# A minibinder against the pyrophosphokinase HPPK

The target was 2-amino-4-hydroxy-6-hydroxymethyldihydropteridine pyrophosphokinase (HPPK), an enzyme of folate biosynthesis. The site on it was made largely of loops, with contributions from strands and helices, and it mixed hydrophobic side chains with basic and acidic ones. The binder was an 81-residue minibinder. All structures and binding effects described here were computed, and none was measured.

Target sequence: MNKAYLLTGGNLGNRSDNLLTAYNYIKQYCGEIVRKSSIYETAAWGLENQPDFYNQVLLINTELKAHKLIETLLRIENIMGRERAVKMGPRTIDIDILFFNNDIINEPNLIVPHPRMHQRRFVLMPLAEIAPDFVHPVFNKSVAQLLEECADTLNVYKIDSNN

Starting binder sequence: MRGFLSFEKVIDKDGKILLILQDFKGNPEFIYDEENDKFKDPQTGKLYSLEEIAKIFNYTEEELEELKKEFKEISEEAKKQ

Folding the sequences together gives this model.
Amino acid sequence: MNKAYLLTGGNLGNRSDNLLTAYNYIKQYCGEIVRKSSIYETAAWGLENQPDFYNQVLLINTELKAHKLIETLLRIENIMGRERAVKMGPRTIDIDILFFNNDIINEPNLIVPHPRMHQRRFVLMPLAEIAPDFVHPVFNKSVAQLLEECADTLNVYKIDSNN
Amino acid sequence: MRGFLSFEKVIDKDGKILLILQDFKGNPEFIYDEENDKFKDPQTGKLYSLEEIAKIFNYTEEELEELKKEFKEISEEAKKQ
């Protein structure tokens, strides 16, 4: 049994419904959802004005190994419609692996821990909500420390229950 | 041998060609900044050389040389416009 932290996010269509749909596909194909963060809203970057992203972090227990997990997550993204009219336009869903156990993996289609997570508040904010004390196996710092040290200034907001 | 990132040519709404460095899923990670001859993280605005990016993504020297070759090819292709 493996533990993985996943980031789900998107800014196309009904963002909350898309995160819930991804949540349900992950539960069906990947394993038990042990924890989920609140949903966080952040500005999108791209070719023109786009809807803000919603992001959520999930902790799962999975029997899948890391390579099978990423294959399965990509299939979930494809089922939910990865196509974009414009390359850098709004996206229905992205699902990233942040951590897989304490593994360090460096391969063309799989880098774990995620190589950019420590530079992105939209990752660290929801992750710190549910795993502040988890130690990053490369930097040997807790998620809370990484968030405190993060230079990213992009505004990230926790969504209130009435949003 | 292809590393985690690859180059792609993207046309914005104004018809301008952007050179992006994307992950294996096609998600943009960096945008080429022609003025500084570096790659911009669109989230933070920070500029990186390809060497710095290779270090972040754990590239071998062979993988970095292939990435530089890919950049040269796509840059020349973009100039045909």

In the starting model, a central binder loop running from Phe24 to Pro28 lay against the target. Within it, Lys25 formed salt bridges with target Glu77 and Asp96, and Asn27 hydrogen-bonded to target Asp94. On the binder's strands, Glu29 paired with target Arg116 and Arg120, and Asp41 with target Arg116.

Each mutant was made from the best design so far, called the baseline, and compared with it.

## The aromatic contacts

The first mutant carried F24Y. Predicted binding to the target was essentially unaffected by it. Binder Phe24, in the central loop, rested against target Ile70 and Asn109, and tyrosine did the same, although binder Pro42 lost its contact with target Trp45. Tyrosine is phenylalanine with an added hydroxyl, and here the shared ring appeared to do the work while the hydroxyl found no partner. The starting design remained the baseline.

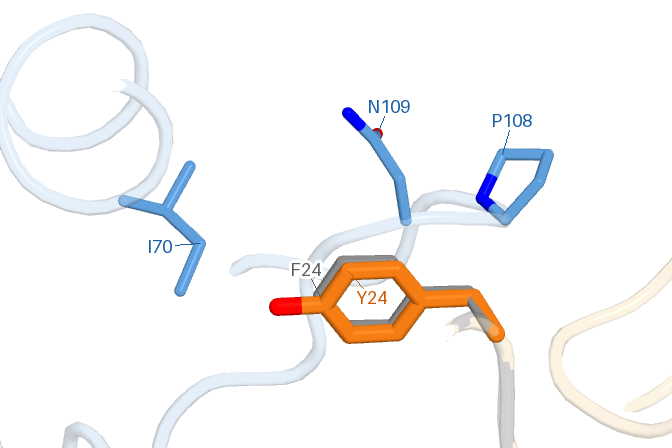
F24Y is shown with target Ile70, Pro108 and Asn109, with the old side chain in gray, the new one in orange and the target's residues in blue. Each close-up shows one of several predicted models, with close polar atoms joined by dashes; the text follows the consensus of the predictions, so the two can differ.

The F4Y mutant's affinity was estimated to be higher than that of the baseline. In the loop near the binder's N-terminus, Phe4 had touched target Ile111. Tyr4 kept that contact and also reached target Pro108, while binder Leu18 came against target Leu47. Aromatic rings often stack well on proline, so the wider contact was a plausible source of the gain. F4Y was carried forward.

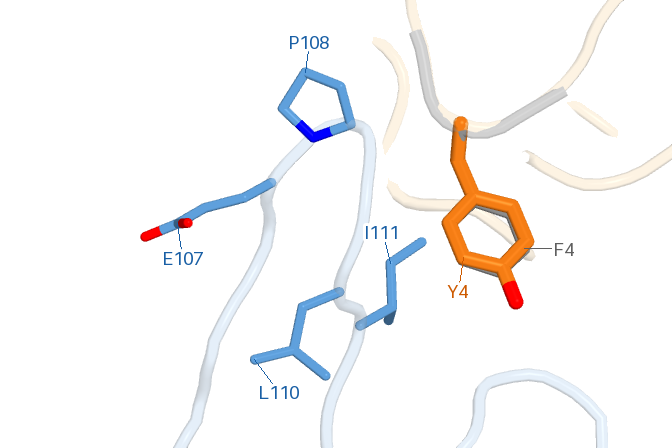
F4Y is shown with target Glu107, Pro108, Leu110 and Ile111.

When F57Y was applied, computed binding stayed roughly flat. Phe57, in the binder's first helix, lay against target Ile111, Pro115 and Arg116. Tyrosine added a hydrogen bond to that arginine but gave up the contact with the isoleucine. The polar gain and the hydrophobic loss may have cancelled, and the swap was not kept.

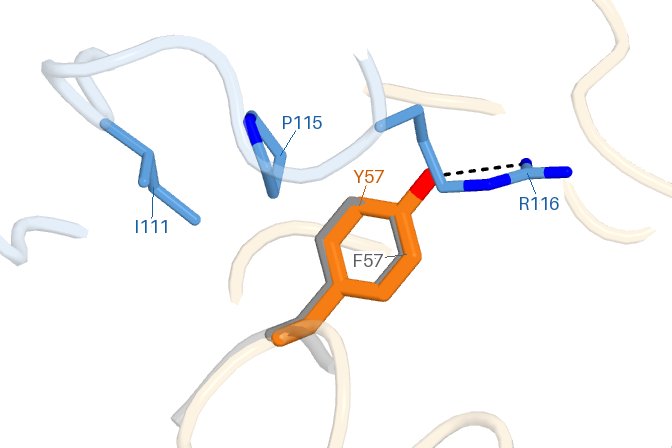
F57Y is shown with target Ile111, Pro115 and Arg116.

The binder was next changed by Y4F and V10G together. What followed was an impairment of predicted binding. Restoring phenylalanine at binder position 4 removed the contact with target Pro108. In the binder's first strand, Val10 had leaned on target Lys87, whereas glycine made no lasting contact. Undoing the earlier gain probably contributed. Glycine also tends to destabilize strands, but V10G was never tested alone, so its share was unknown. The baseline kept Tyr4 and Val10.

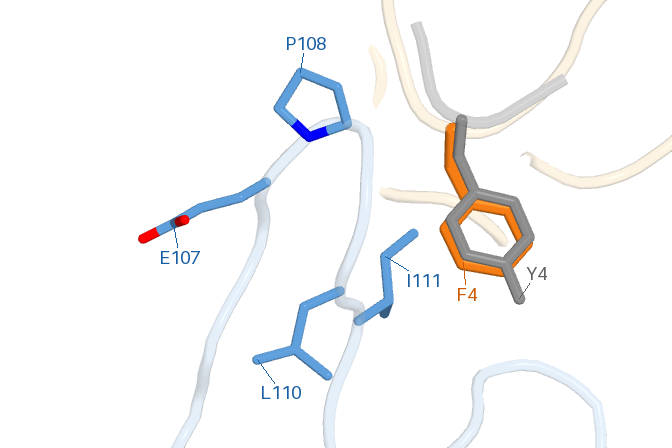
Y4F is shown with target Glu107, Pro108, Leu110 and Ile111.

## The arginine patch and the binder's loops

In the D41Y mutant, the modelled interaction with the target was preserved. In this baseline, Asp41 on the binder's fourth strand formed salt bridges with target Arg116 and Arg120. Tyrosine replaced them with a hydrogen bond to the latter.

Contacts shifted elsewhere too. Binder Lys25 gained a salt bridge to target Asp94, binder Asn27 a hydrogen bond to target Arg91, and binder Ile31 a contact with target Trp45, while binder Leu18, Lys40 and Gln43 lost packing. The gains may have made up for the losses, including the missing charge. Asp41 was retained.

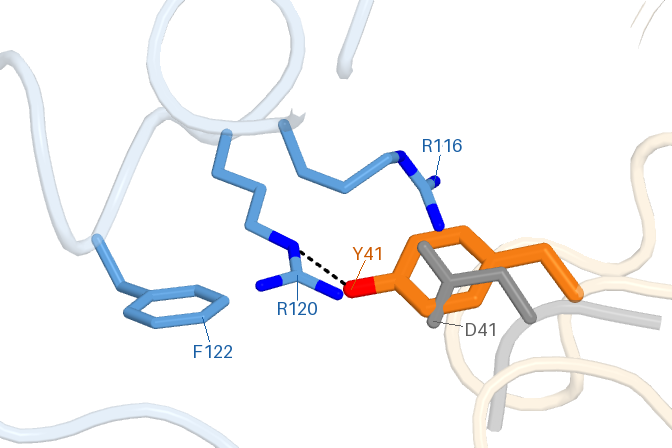
D41Y is shown with target Arg116, Arg120 and Phe122.

With F57V present, the binder's grip on the target was predicted to hold. The smaller valine in the binder's helix still touched target Ile111 but no longer reached Pro115 or Arg116. Binder Tyr4 picked up a contact with target Pro115, which perhaps compensated. A ring at position 57 thus seemed dispensable in this setting, but removing it brought no advantage and the baseline stood.

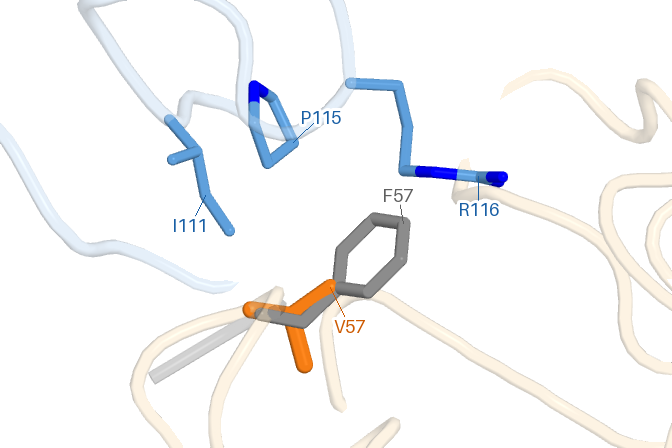
F57V is shown with target Ile111, Pro115 and Arg116.

The swap K13N was then examined. Computed binding was little affected by it. Lys13, in a binder loop, had lain against target Glu48, and the shorter, neutral asparagine only grazed target Leu47 and Glu48. Binder Lys25 and Gly26 gained backbone hydrogen bonds to target Arg82 and Arg84, respectively, while binder Leu18 and Lys40 lost contacts. The lysine appeared to contribute little on balance, and the swap was not adopted.

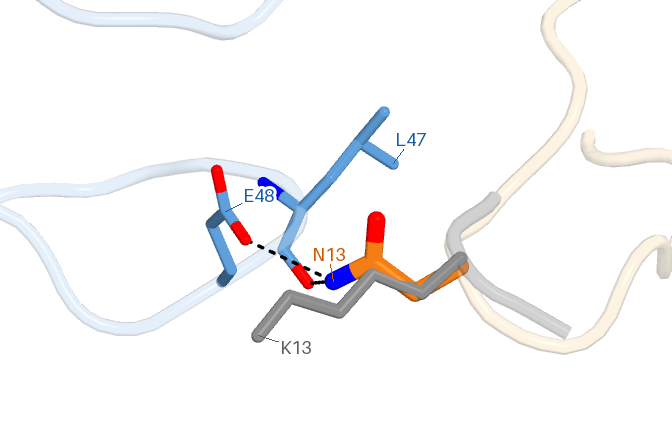
K13N is shown with target Leu47 and Glu48, with the old binder laid onto the new pose.

F24Y was tried again, now alongside Tyr4, and the mutant's affinity was estimated to be close to that of the baseline. Either ring sat against target Ile70 and Asn109. The neighboring binder Lys25 added packing with target Glu77 and a backbone hydrogen bond to target Arg82, without evident benefit. Phe24 stayed.

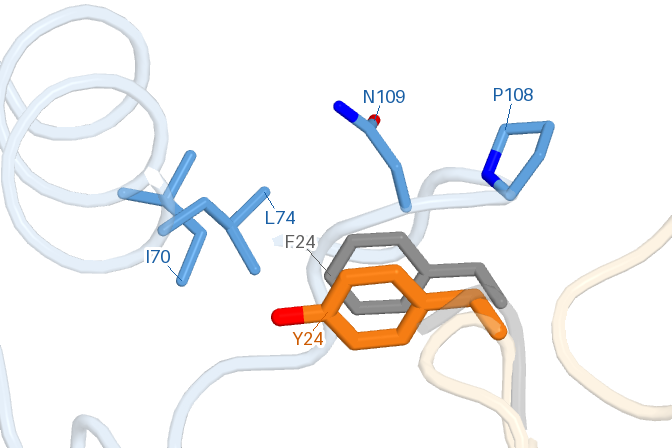
F24Y is shown with target Ile70, Leu74, Pro108 and Asn109.

When G3L was applied, predicted binding went up. The contacts did not explain why: in the binder's N-terminal loop, glycine and leucine alike only brushed target Pro108, and binder Lys40 lost its contact with target Trp45. Leucine permits fewer backbone conformations than glycine and might have steadied the loop bearing Tyr4, but this was conjecture. G3L joined F4Y in the baseline.

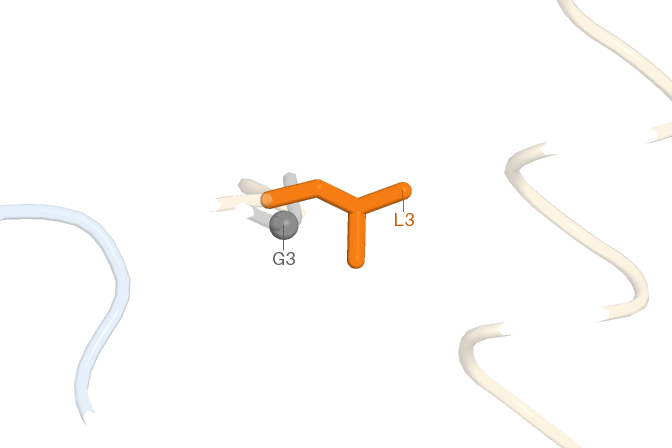
G3L is shown, with no target residue close enough to be drawn.

## The strands and their connecting loops

The binder was changed by Q43K, and the computed result was impaired binding. Gln43, in the loop after the binder's fourth strand, rested on target Phe122. Lysine kept that contact but brought a positive charge close to target Arg91 and Arg120, making repulsion a likely cause. The hydrogen bond from binder Asn27 to target Asp94 also disappeared, as did the contacts between binder Asn58 and target Asn106. The swap was discarded.

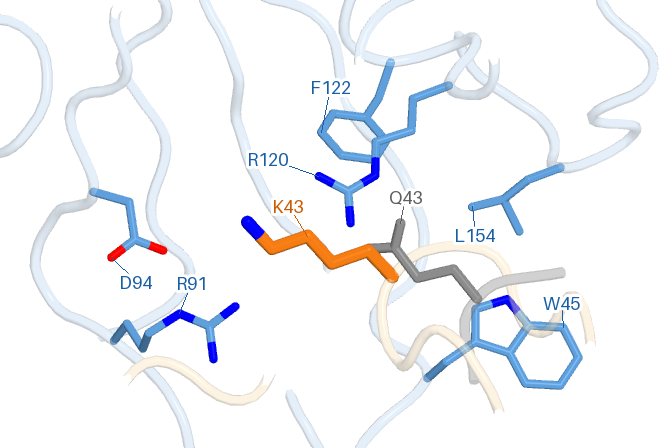
Q43K is shown with target residues including Arg91, Arg120, Phe122 and Leu154.

In the F30W mutant, the predicted interaction was weakened. On the binder's third strand, both rings lay against target Arg116, so the larger indole gained no new partner. Binder Lys13 picked up target Glu48, but binder Phe24 lost target Leu74 and binder Asn58 lost target Asn106. The extra bulk may have shifted the binder enough to disturb these other contacts. Phe30 was kept.

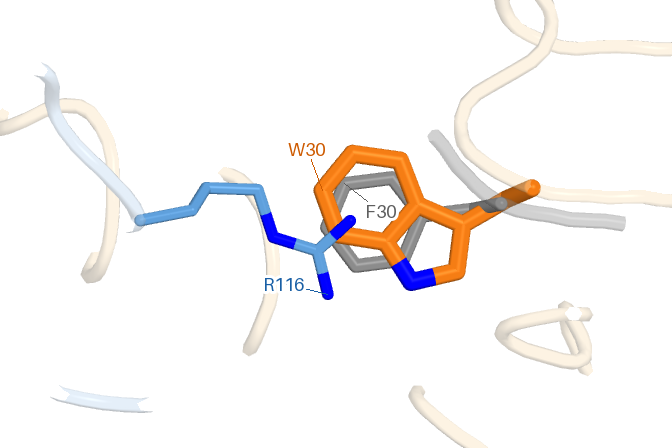
F30W is shown with target Arg116.

With I20Y and G26A both present, the binder's hold was predicted to loosen greatly. Ile20, on the binder's second strand, had rested against target Lys87, and Gly26 in the central loop had made backbone hydrogen bonds to target Arg84 and Lys87. The mutant could not be placed reliably on the target, so its contacts were unknown. Tyrosine might have crowded the target lysine, or alanine might have disfavored a loop shape accessible to glycine. The two effects could not be separated, and neither swap was kept.

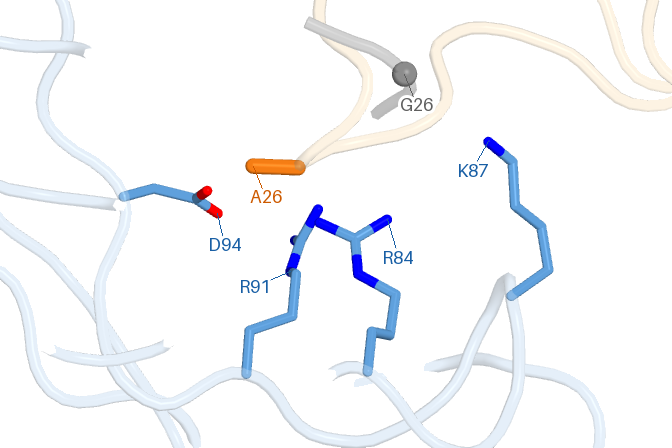
G26A is shown with target Arg84, Lys87, Arg91 and Asp94, with the mutant laid onto the earlier design's pose.

Next, D41W was examined. Predicted binding was sharply diminished by it. Binder Asp41 had paired with target Arg116, and with tryptophan on this strand no dependable arrangement of the complex emerged. Loss of charge alone was an unlikely explanation, because neutral tyrosine had been tolerated in an earlier baseline. More plausibly, the bulkier indole fitted poorly beside the target's arginines or could not reproduce tyrosine's hydrogen bond. The baseline was unchanged.

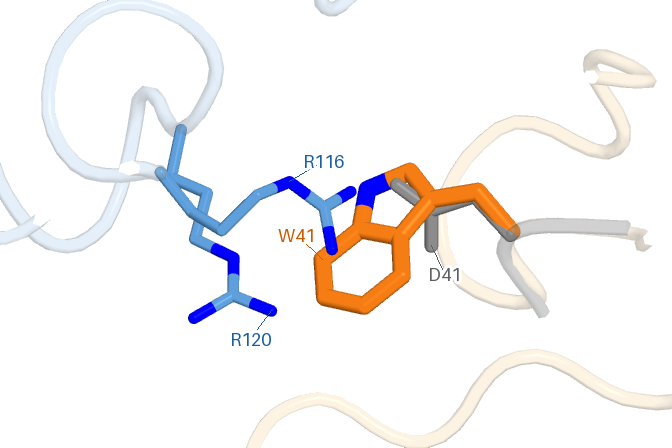
D41W is shown with target Arg116 and Arg120, with the mutant laid onto the earlier design's pose.

## The helix and loop contacts

The affinity of the mutant combining T44S and F57Y was estimated to be higher than that of the baseline. Thr44, in a binder loop, had only skimmed target Asp152, and serine made no persistent contact. In the binder's helix, Tyr57 hydrogen-bonded to target Arg116 while keeping the packing against target Ile111, Pro115 and Arg116.

Earlier, F57Y alone had sacrificed the isoleucine contact and brought no predicted gain. Having both packing and hydrogen bond may have made the difference, but T44S and the intervening G3L had changed the context, so neither new swap could be given sole credit. Both were carried forward.

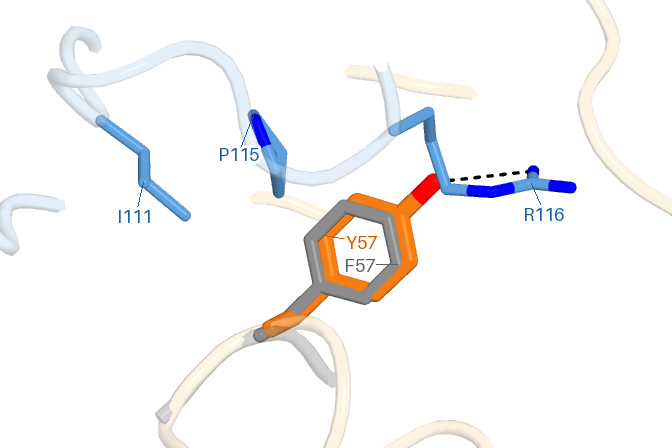
F57Y is shown with target Ile111, Pro115 and Arg116.

When F24D was applied, computed binding went down steeply. Phe24 in the binder's central loop had covered target Ile70, Leu74 and Asn109, and the aspartate mutant yielded no trustworthy bound structure. A short, charged side chain is costly to strip of water and offers little to a largely hydrophobic patch. Together with the tolerance for tyrosine, this suggested that the position needed a broad nonpolar surface. The swap was rejected.

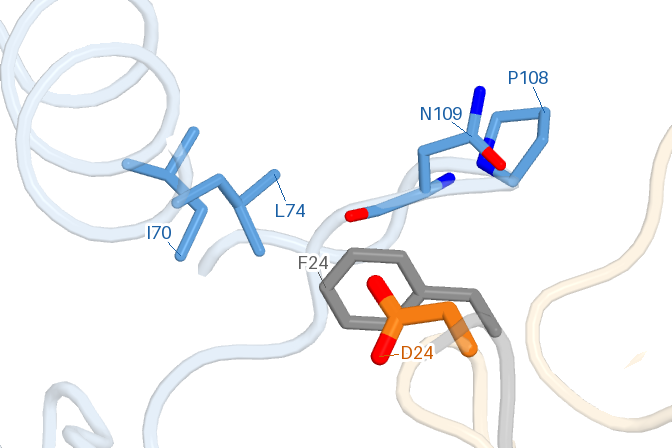
F24D is shown with target Ile70, Leu74, Pro108 and Asn109.

The binder was then changed by P28V and N58A, with no net effect on predicted binding. In the central loop, valine kept proline's contact with target Met88 and added target Lys87. In the loop after the binder's helix, alanine lost asparagine's hydrogen bond to target Asn106 and scarcely reached that residue. Binder Glu8 gained a salt bridge to target Lys87, while binder Ile20 lost target Met88. The swaps may have offset each other, or each may have mattered little. Neither was adopted.

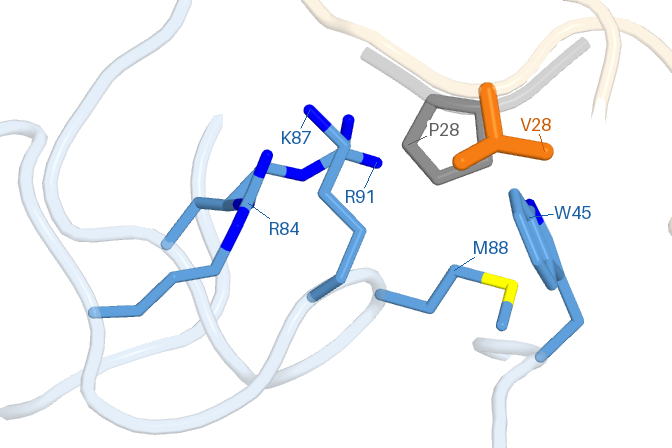
P28V is shown with target Trp45, Arg84, Lys87, Met88 and Arg91.

In the R2K mutant, the modelled interaction was preserved. Arginine and lysine in the binder's N-terminal loop both lay against target Pro108, presumably because each offers a long aliphatic stem. Binder Asp12 lost its contact with target Leu47 at no evident cost. Arg2 remained.

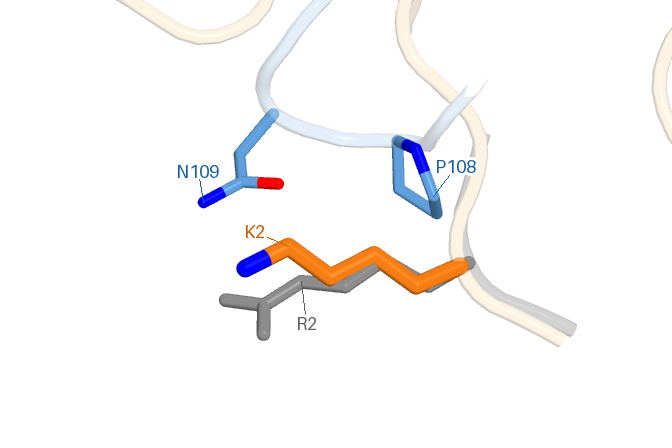
R2K is shown with target Pro108 and Asn109.

## The resulting design

The best design overall carried G3L, F4Y, T44S and F57Y. Its predicted binding was far better than that of the starting design, and its interface was modelled with confidence.

Final binder sequence: MRLYLSFEKVIDKDGKILLILQDFKGNPEFIYDEENDKFKDPQSGKLYSLEEIAKIYNYTEEELEELKKEFKEISEEAKKQ

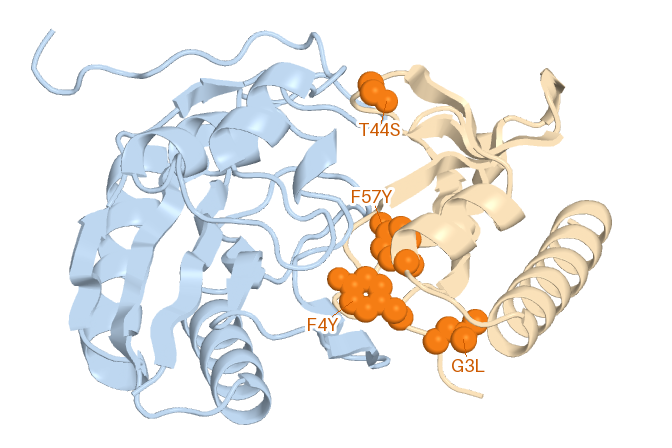
The whole final complex is shown with the target in pale blue, the binder in pale orange and the side chains that differ from the start as orange spheres.

## What the target wants from a binder

The predictions favored an aromatic ring at binder position 24, over target Ile70 and Leu74, and tyrosine at position 4, against target Pro108 and Ile111. They preferred leucine to glycine at position 3, for reasons the contacts did not reveal. Binder position 57 was more permissive, although the best design combined Ser44 with a tyrosine there that both touched target Ile111 and hydrogen-bonded to target Arg116.

Around this packing, the favored designs kept complementary charges: binder Lys25 toward target Glu77 and Asp96, and binder Glu29 and Asp41 toward the target's Arg116 and Arg120 patch. Positions 25 and 29 were never varied, so their importance rested on modelled contacts alone, and position 41 also accepted tyrosine. Near target Lys87, the predictions supported keeping binder Val10, Ile20 and Gly26, though each was changed only in a double mutant.

The changes to avoid in the binder, according to the predictions, were aspartate on the hydrophobic patch at position 24, a positive charge at position 43 beside the target's arginines, and the bulk of tryptophan at position 30 or, especially, 41.